# Reading a minibinder interface, one swap at a time

Target, a polymerase beta nucleotidyltransferase domain-containing protein from Clostridia: MGKKEEKAFNFVIDKLKNDENNISIMLVGSAKCKNLADENLSINDIDLFIIRRNQISDQIREFSSYFGVDFDINYFSIESANRYIERGEKFFVKAISNPVVVFEREEVSESIIEKCKIMYDKINKNNKKEVF

Starting design, a 77-residue minibinder: GREEKIATVKALILIVEKIINDERFERNELEDMIKRSSSGKEKEKLRAQVETVSALIAVHNGIYITLHKILAQLEAQ

Folding the sequences together gives this model.
Amino acid sequence: MGKKEEKAFNFVIDKLKNDENNISIMLVGSAKCKNLADENLSINDIDLFIIRRNQISDQIREFSSYFGVDFDINYFSIESANRYIERGEKFFVKAISNPVVVFEREEVSESIIEKCKIMYDKINKNNKKEVF
Amino acid sequence: GREEKIATVKALILIVEKIINDERFERNELEDMIKRSSSGKEKEKLRAQVETVSALIAVHNGIYITLHKILAQLEAQ
């Protein structure tokens, strides 16, 4: 991350850690794969998927900006994550098949990530059949 | 009525949420294609598509936020 991106990232992660209901924080999207020390790096936003211990809605989306850096934060429960996986929801399964786990309070991420990898492989095999 | 408006806004929120989820999936796929490509020309074309999808996501995020504000106002009446 560049200097402002790193500052904003650390600020947001510290804020999210302070909420005990947030039990896993995962970095997804383009920021996870970039060398952020590259001053010519361009990213649209920092994408975070959060697993919460308790949540009524299947998905909560927060779009916010800190220090001139945009964040797209999506919150799920363990239960809604499993529902998205079972339904093969591509956005979730793709994003969580290879995330960067930034923080976890409880050991929940590994199981979810593994399920997403398995489901993403199934989706890719089905897509090859659909071409014809 | 107020109740019908609340139900309509809730349905619109779910529709916009699905649109954004699909767009984020599409962008993630495009970004993977960029990483796999060995052609600078192909990468430039793919980056332009990422920019287009990112602009759509930004527009739909704005609509999503507005719908939630409208919903909150309706429920407070």

The site on the target includes an acidic cluster (D45, D47, D72), a strand carrying Q59, R61 and F63, and a helical patch made of K90, F91, K94 and Y120. Two binder helices face this surface.

All structures and binding outcomes described here are a model's predictions, not measurements. Each design makes one swap in the reference, the best binder so far, and is compared with it. The starting design is the first reference.

## 1. E29Y

Problem: Binder E29, in helix 1, forms a salt bridge with target K94 and a hydrogen bond with target Y120. What happens with tyrosine here?

Solution: The design is predicted to bind far more weakly and is set aside. It has no reliable pose from which to read contacts, but the bulky ring may fit poorly beside those two target residues.

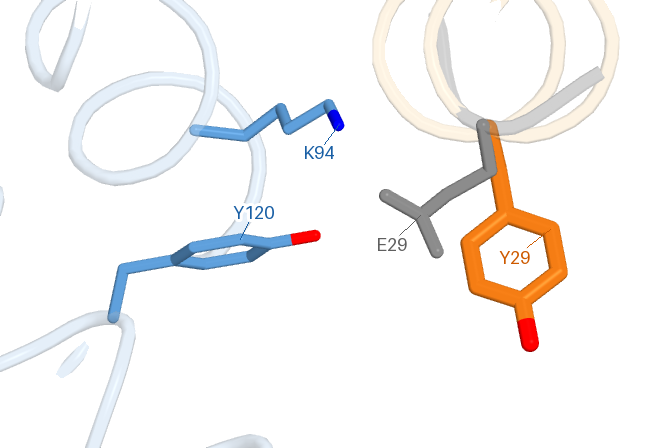
E29Y overlaid on the reference pose near target K94 and Y120, with the old side chain gray, the new one orange and target residues blue. Each close-up shows one of several predicted models, with close polar atoms joined by dashes; the text follows the consensus of the predictions, so the two can differ.

## 2. D32Q

Problem: Binder D32, in helix 1, also forms a salt bridge with target K94. How does neutral glutamine compare?

Solution: Predicted binding is weaker, so the reference stays. Q32 only grazes target K94, and binder E29 loses its hydrogen bond to target Y120. The negative charge probably helps hold this end of the helix against the lysine.

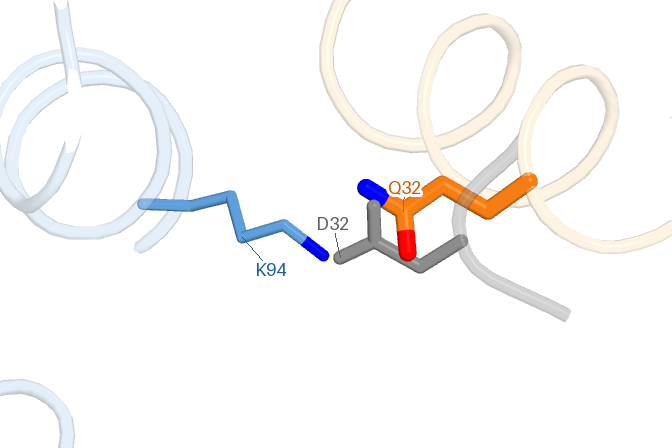
D32Q beside target K94.

## 3. N61E

Problem: Binder N61, in helix 2, rests against target F63. What does glutamate do in its place?

Solution: This design is predicted to bind much more weakly, and N61 stays. Its placement on the target is uncertain. One plausible cause is repulsion between the added carboxylate and nearby target acids such as D45 and D72.

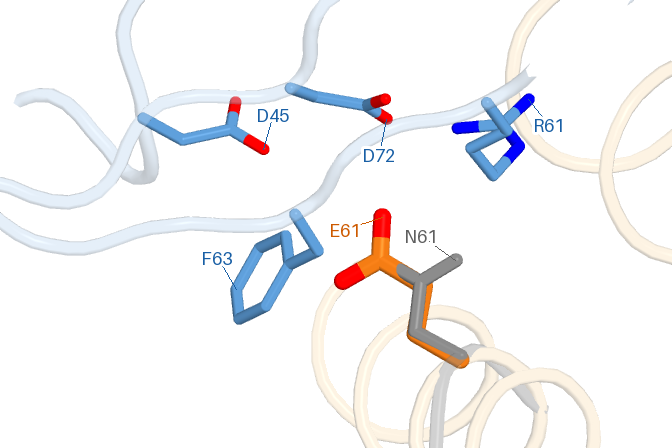
N61E overlaid on the reference pose, with target D45, R61, F63 and D72.

## 4. E17Q

Problem: Binder E17, in helix 1, lies against target Q59. What follows when its acid becomes an amide of similar size?

Solution: The design is predicted to bind more tightly and becomes the reference. Q17 still lies against target Q59, while binder E31 loses its packing against target S30. These contacts do not explain the gain, though shedding a negative charge may suit a partly acidic site.

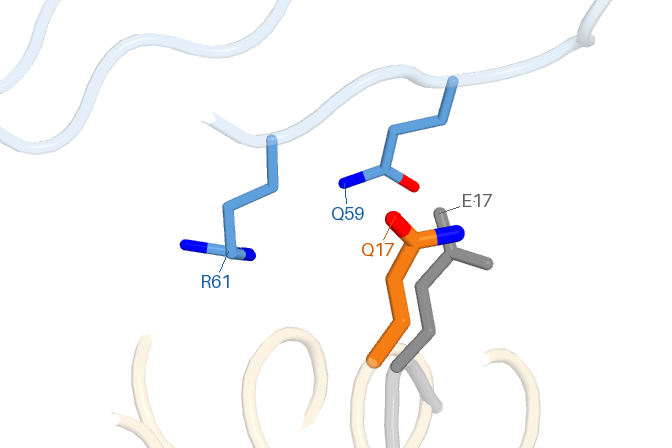
E17Q with target Q59 and R61.

## 5. D32E

Problem: Binder D32 pairs its charge with target K94. Does lengthening the acid by one carbon matter?

Solution: Predicted binding is about the same, and the reference keeps D32. E32 makes the same salt bridge. Read alongside D32Q, this suggests that charge matters more than length here.

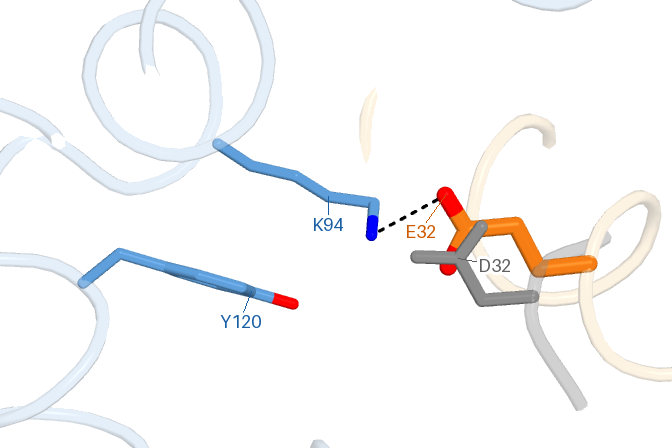
D32E with target K94 and Y120.

## 6. N61E

Problem: Binder N61 still touches target F63. How does glutamate fare now that the binder carries Q17?

Solution: Again the design is predicted to bind far more weakly and is dropped. No dependable pose emerges. Any repulsion from the target's acids is apparently unrelieved by the swap on the other helix.

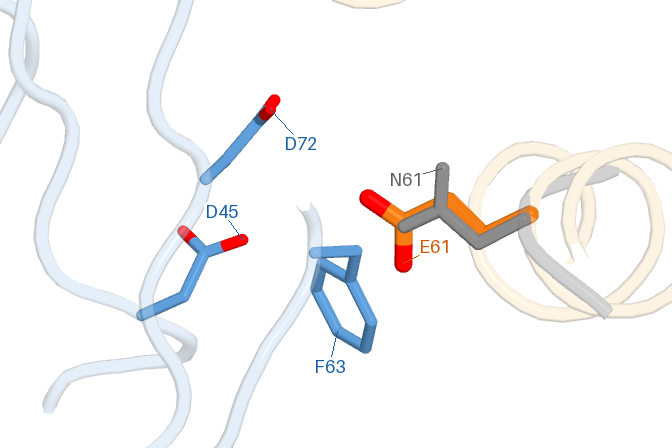
N61E overlaid on the Q17 reference pose, with target D45, F63 and D72.

## 7. F25Y

Problem: Binder F25, in helix 1, nestles against target K90, F91 and K94. What is the effect of adding a hydroxyl to its ring?

Solution: Modelled binding hardly changes, so F25 remains. Y25 touches the same residues. The shared ring probably does the work, meeting the target's phenylalanine and the hydrocarbon stems of its lysines.

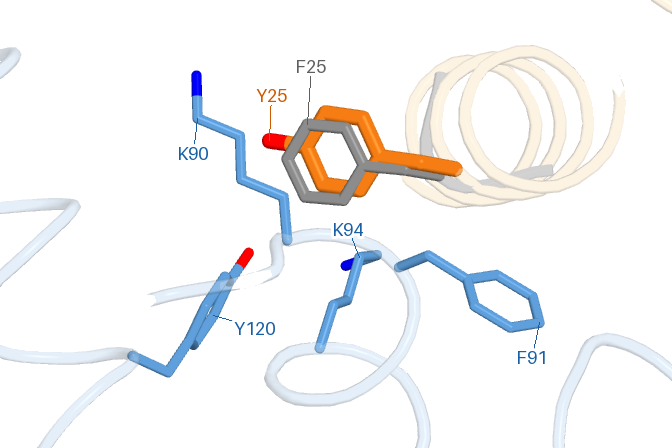
F25Y among target K90, F91, K94 and Y120.

## 8. R24H

Problem: Binder R24, in helix 1, forms salt bridges with target D45, D47 and D72. It also packs against target D72 and F91 and sits near the like charge of target R61. How does histidine compare?

Solution: The design is predicted to bind about as tightly, and the reference is unchanged. H24 keeps the packing but replaces the salt bridges with a hydrogen bond to target D72. Histidine is mostly neutral, so reduced repulsion from target R61 may offset the lost attraction.

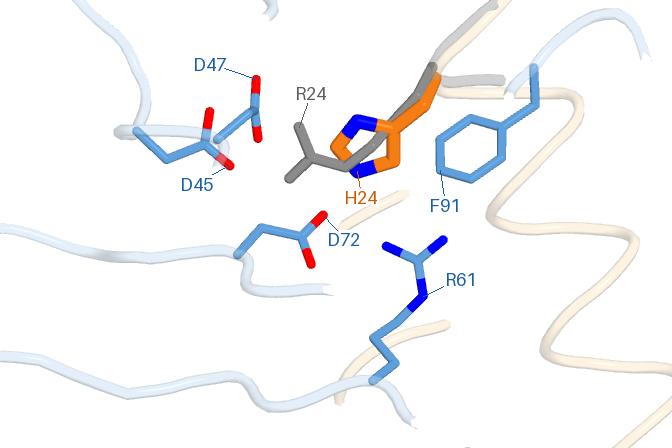
R24H with target D45, D47, R61, D72 and F91.

## 9. N21M

Problem: Binder N21, in helix 1, hydrogen-bonds to target Q59 and R61 and touches target F91. What does methionine do here?

Solution: Far weaker binding is predicted, and N21 stays. The model cannot place this design with confidence. Methionine is longer and lacks the amide, so the likely cost is the loss of those hydrogen bonds, perhaps with some crowding.

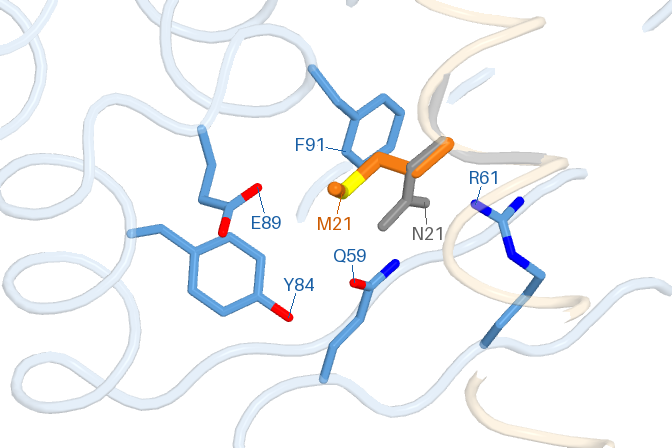
N21M overlaid on the reference pose, with target Q59, R61, Y84, E89 and F91.

## 10. R47K

Problem: Binder R47, in helix 2, makes no lasting contact with the target. What happens when it becomes lysine?

Solution: Predicted binding stays level, and the swap is not kept. K47 has no steady partner either. Preserving the charge at a position outside the interface probably changes little that the target can sense.

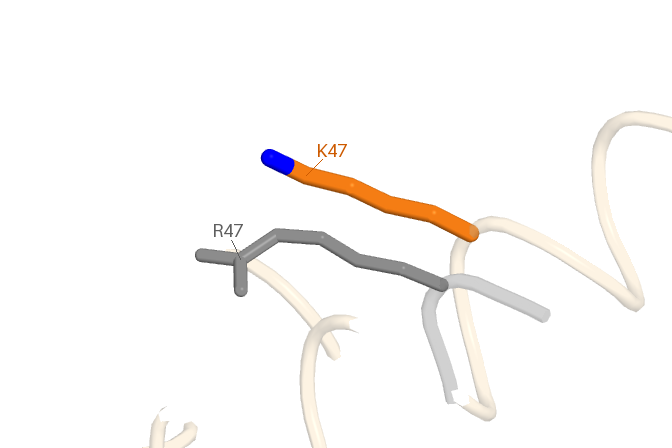
R47K on the binder, with no target residue close enough to draw.

## 11. E29R

Problem: Binder E29 packs against target K94, pairs with its charge and hydrogen-bonds to target Y120. What follows from a swap to arginine?

Solution: The design is predicted to bind much more weakly, so the reference holds. There is no trustworthy pose to inspect. Arginine may repel target K94, and since neutral tyrosine also fares badly, bulk may be a shared difficulty.

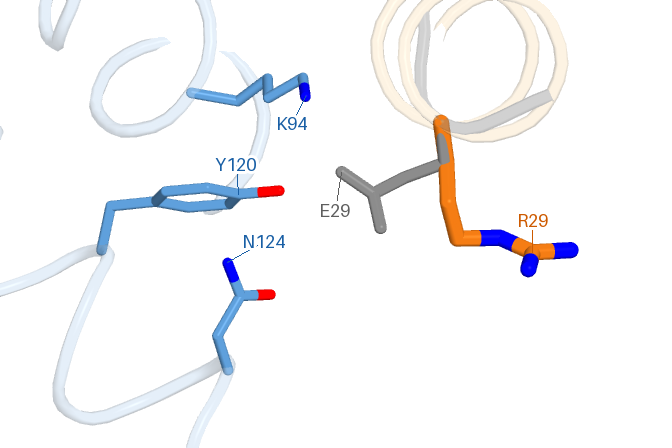
E29R overlaid on the reference pose, with target K94, Y120 and N124.

## 12. R24Q

Problem: Binder R24 bridges to the target's acidic cluster and touches target F91, close to target R61. How does glutamine fare?

Solution: Binding is predicted to be far weaker, and the swap is discarded. The pose is unresolved. Lost charge cannot be the whole explanation, because histidine is tolerated. Glutamine may give up the salt bridges without supplying the packing that a ring offers.

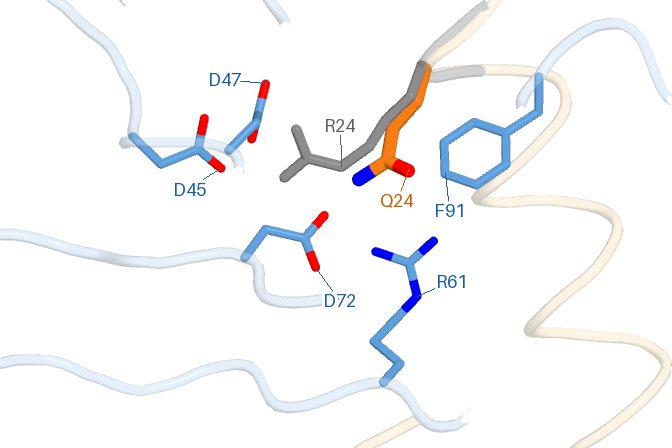
R24Q overlaid on the reference pose, with target D45, D47, R61, D72 and F91.

## 13. R24K

Problem: Binder R24 reaches target D45, D47 and D72 with a broad guanidinium group that also lies near target R61. What changes with lysine?

Solution: This design is predicted to bind more tightly, and K24 joins Q17 in the reference. Lysine keeps the salt bridges and the packing against target D72 and F91, without the close approach to target R61. Binder Q17 also gains a hydrogen bond to the backbone of target Q59. The smaller charged tip probably preserves attraction while easing repulsion.

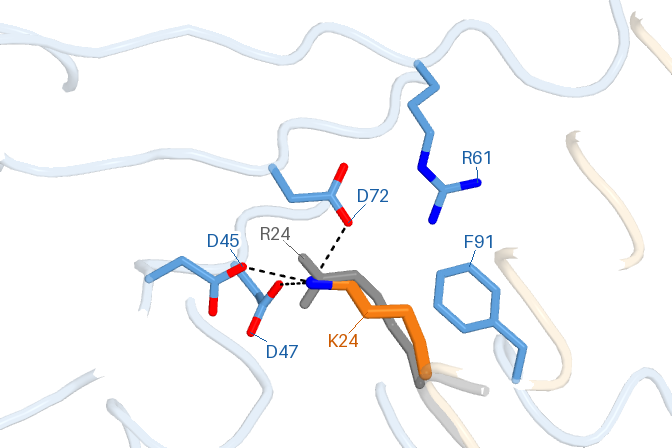
R24K with target D45, D47, R61, D72 and F91.

## 14. E31L

Problem: Binder E31, in helix 1, only brushes target S30. What does hydrophobic leucine do there?

Solution: Computed binding is much the same, so E31 stays. L31 packs against target I43, binder R47 gains a salt bridge with target D38, and binder V50 meets target L41. These additions bring no clear benefit, for reasons the contacts do not reveal.

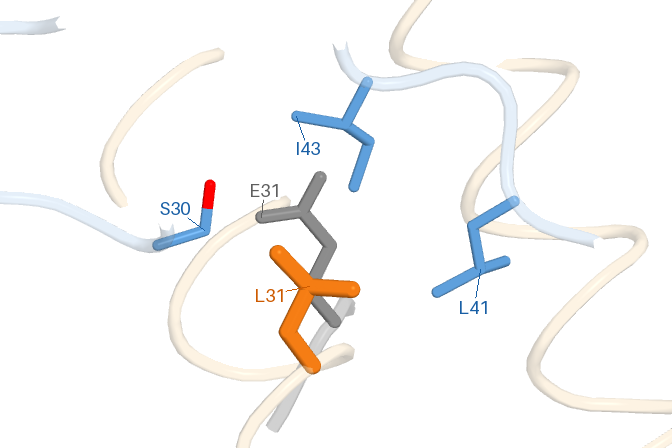
E31L with target S30, L41 and I43.

## 15. N61K

Problem: Binder N61 sits against the ring of target F63. How does lysine compare?

Solution: Tighter binding is predicted, and the reference takes on K61. Lysine still packs against target F63, with no new salt bridge. Given the opposite result for glutamate, longer-range attraction to target acids such as D70 is a reasonable inference.

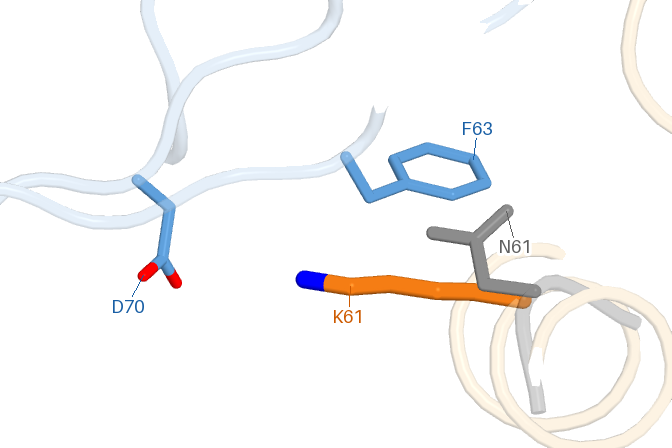
N61K with target F63 and D70.

## 16. E29T

Problem: Binder E29 retains its packing and salt bridge with target K94 and its hydrogen bond to target Y120. What happens with small, neutral threonine?

Solution: The design is predicted to bind about equally well, and the reference keeps E29. T29 makes only glancing contact with target K94, but binder N28 gains a hydrogen bond to that lysine, which may compensate. The acid thus appears dispensable in this background, pointing to bulk or positive charge as the trouble with tyrosine and arginine.

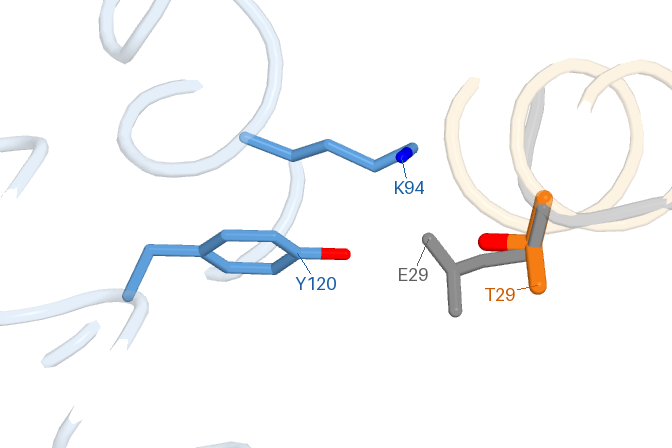
E29T with target K94 and Y120.

## What this target wants from a binder

The best design carries E17Q, R24K and N61K. It is predicted to bind far more tightly than the start, with a confidently modelled interface.

Final sequence: GREEKIATVKALILIVQKIINDEKFERNELEDMIKRSSSGKEKEKLRAQVETVSALIAVHKGIYITLHKILAQLEAQ

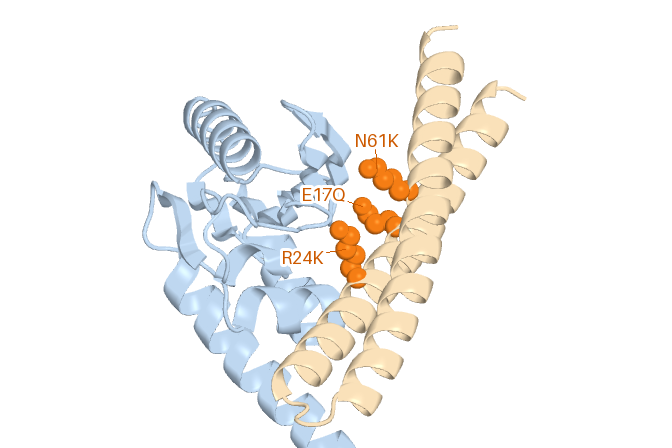
The whole final complex, with the target pale blue, the binder pale orange and the side chains from E17Q, R24K and N61K as orange spheres.

Binder helix 1 carries most of the interface. At position 24, the predictions favor lysine facing target D45, D47 and D72, ahead of arginine or histidine and far ahead of glutamine. Along target Q59 and R61, they favor amides: glutamine over glutamate at binder position 17, and asparagine over methionine at 21.

Around target K94, the predictions accept phenylalanine or tyrosine at binder position 25, favor either acid over glutamine at 32, and allow glutamate or threonine at 29. On helix 2, they favor lysine at 61, which lies against target F63 together with binder Y64. The swaps tried at binder positions 31 and 47 make little difference.

The choices the predictions most disfavor in the binder are an acid at 61, bulky tyrosine or arginine at 29, methionine at 21 and glutamine at 24.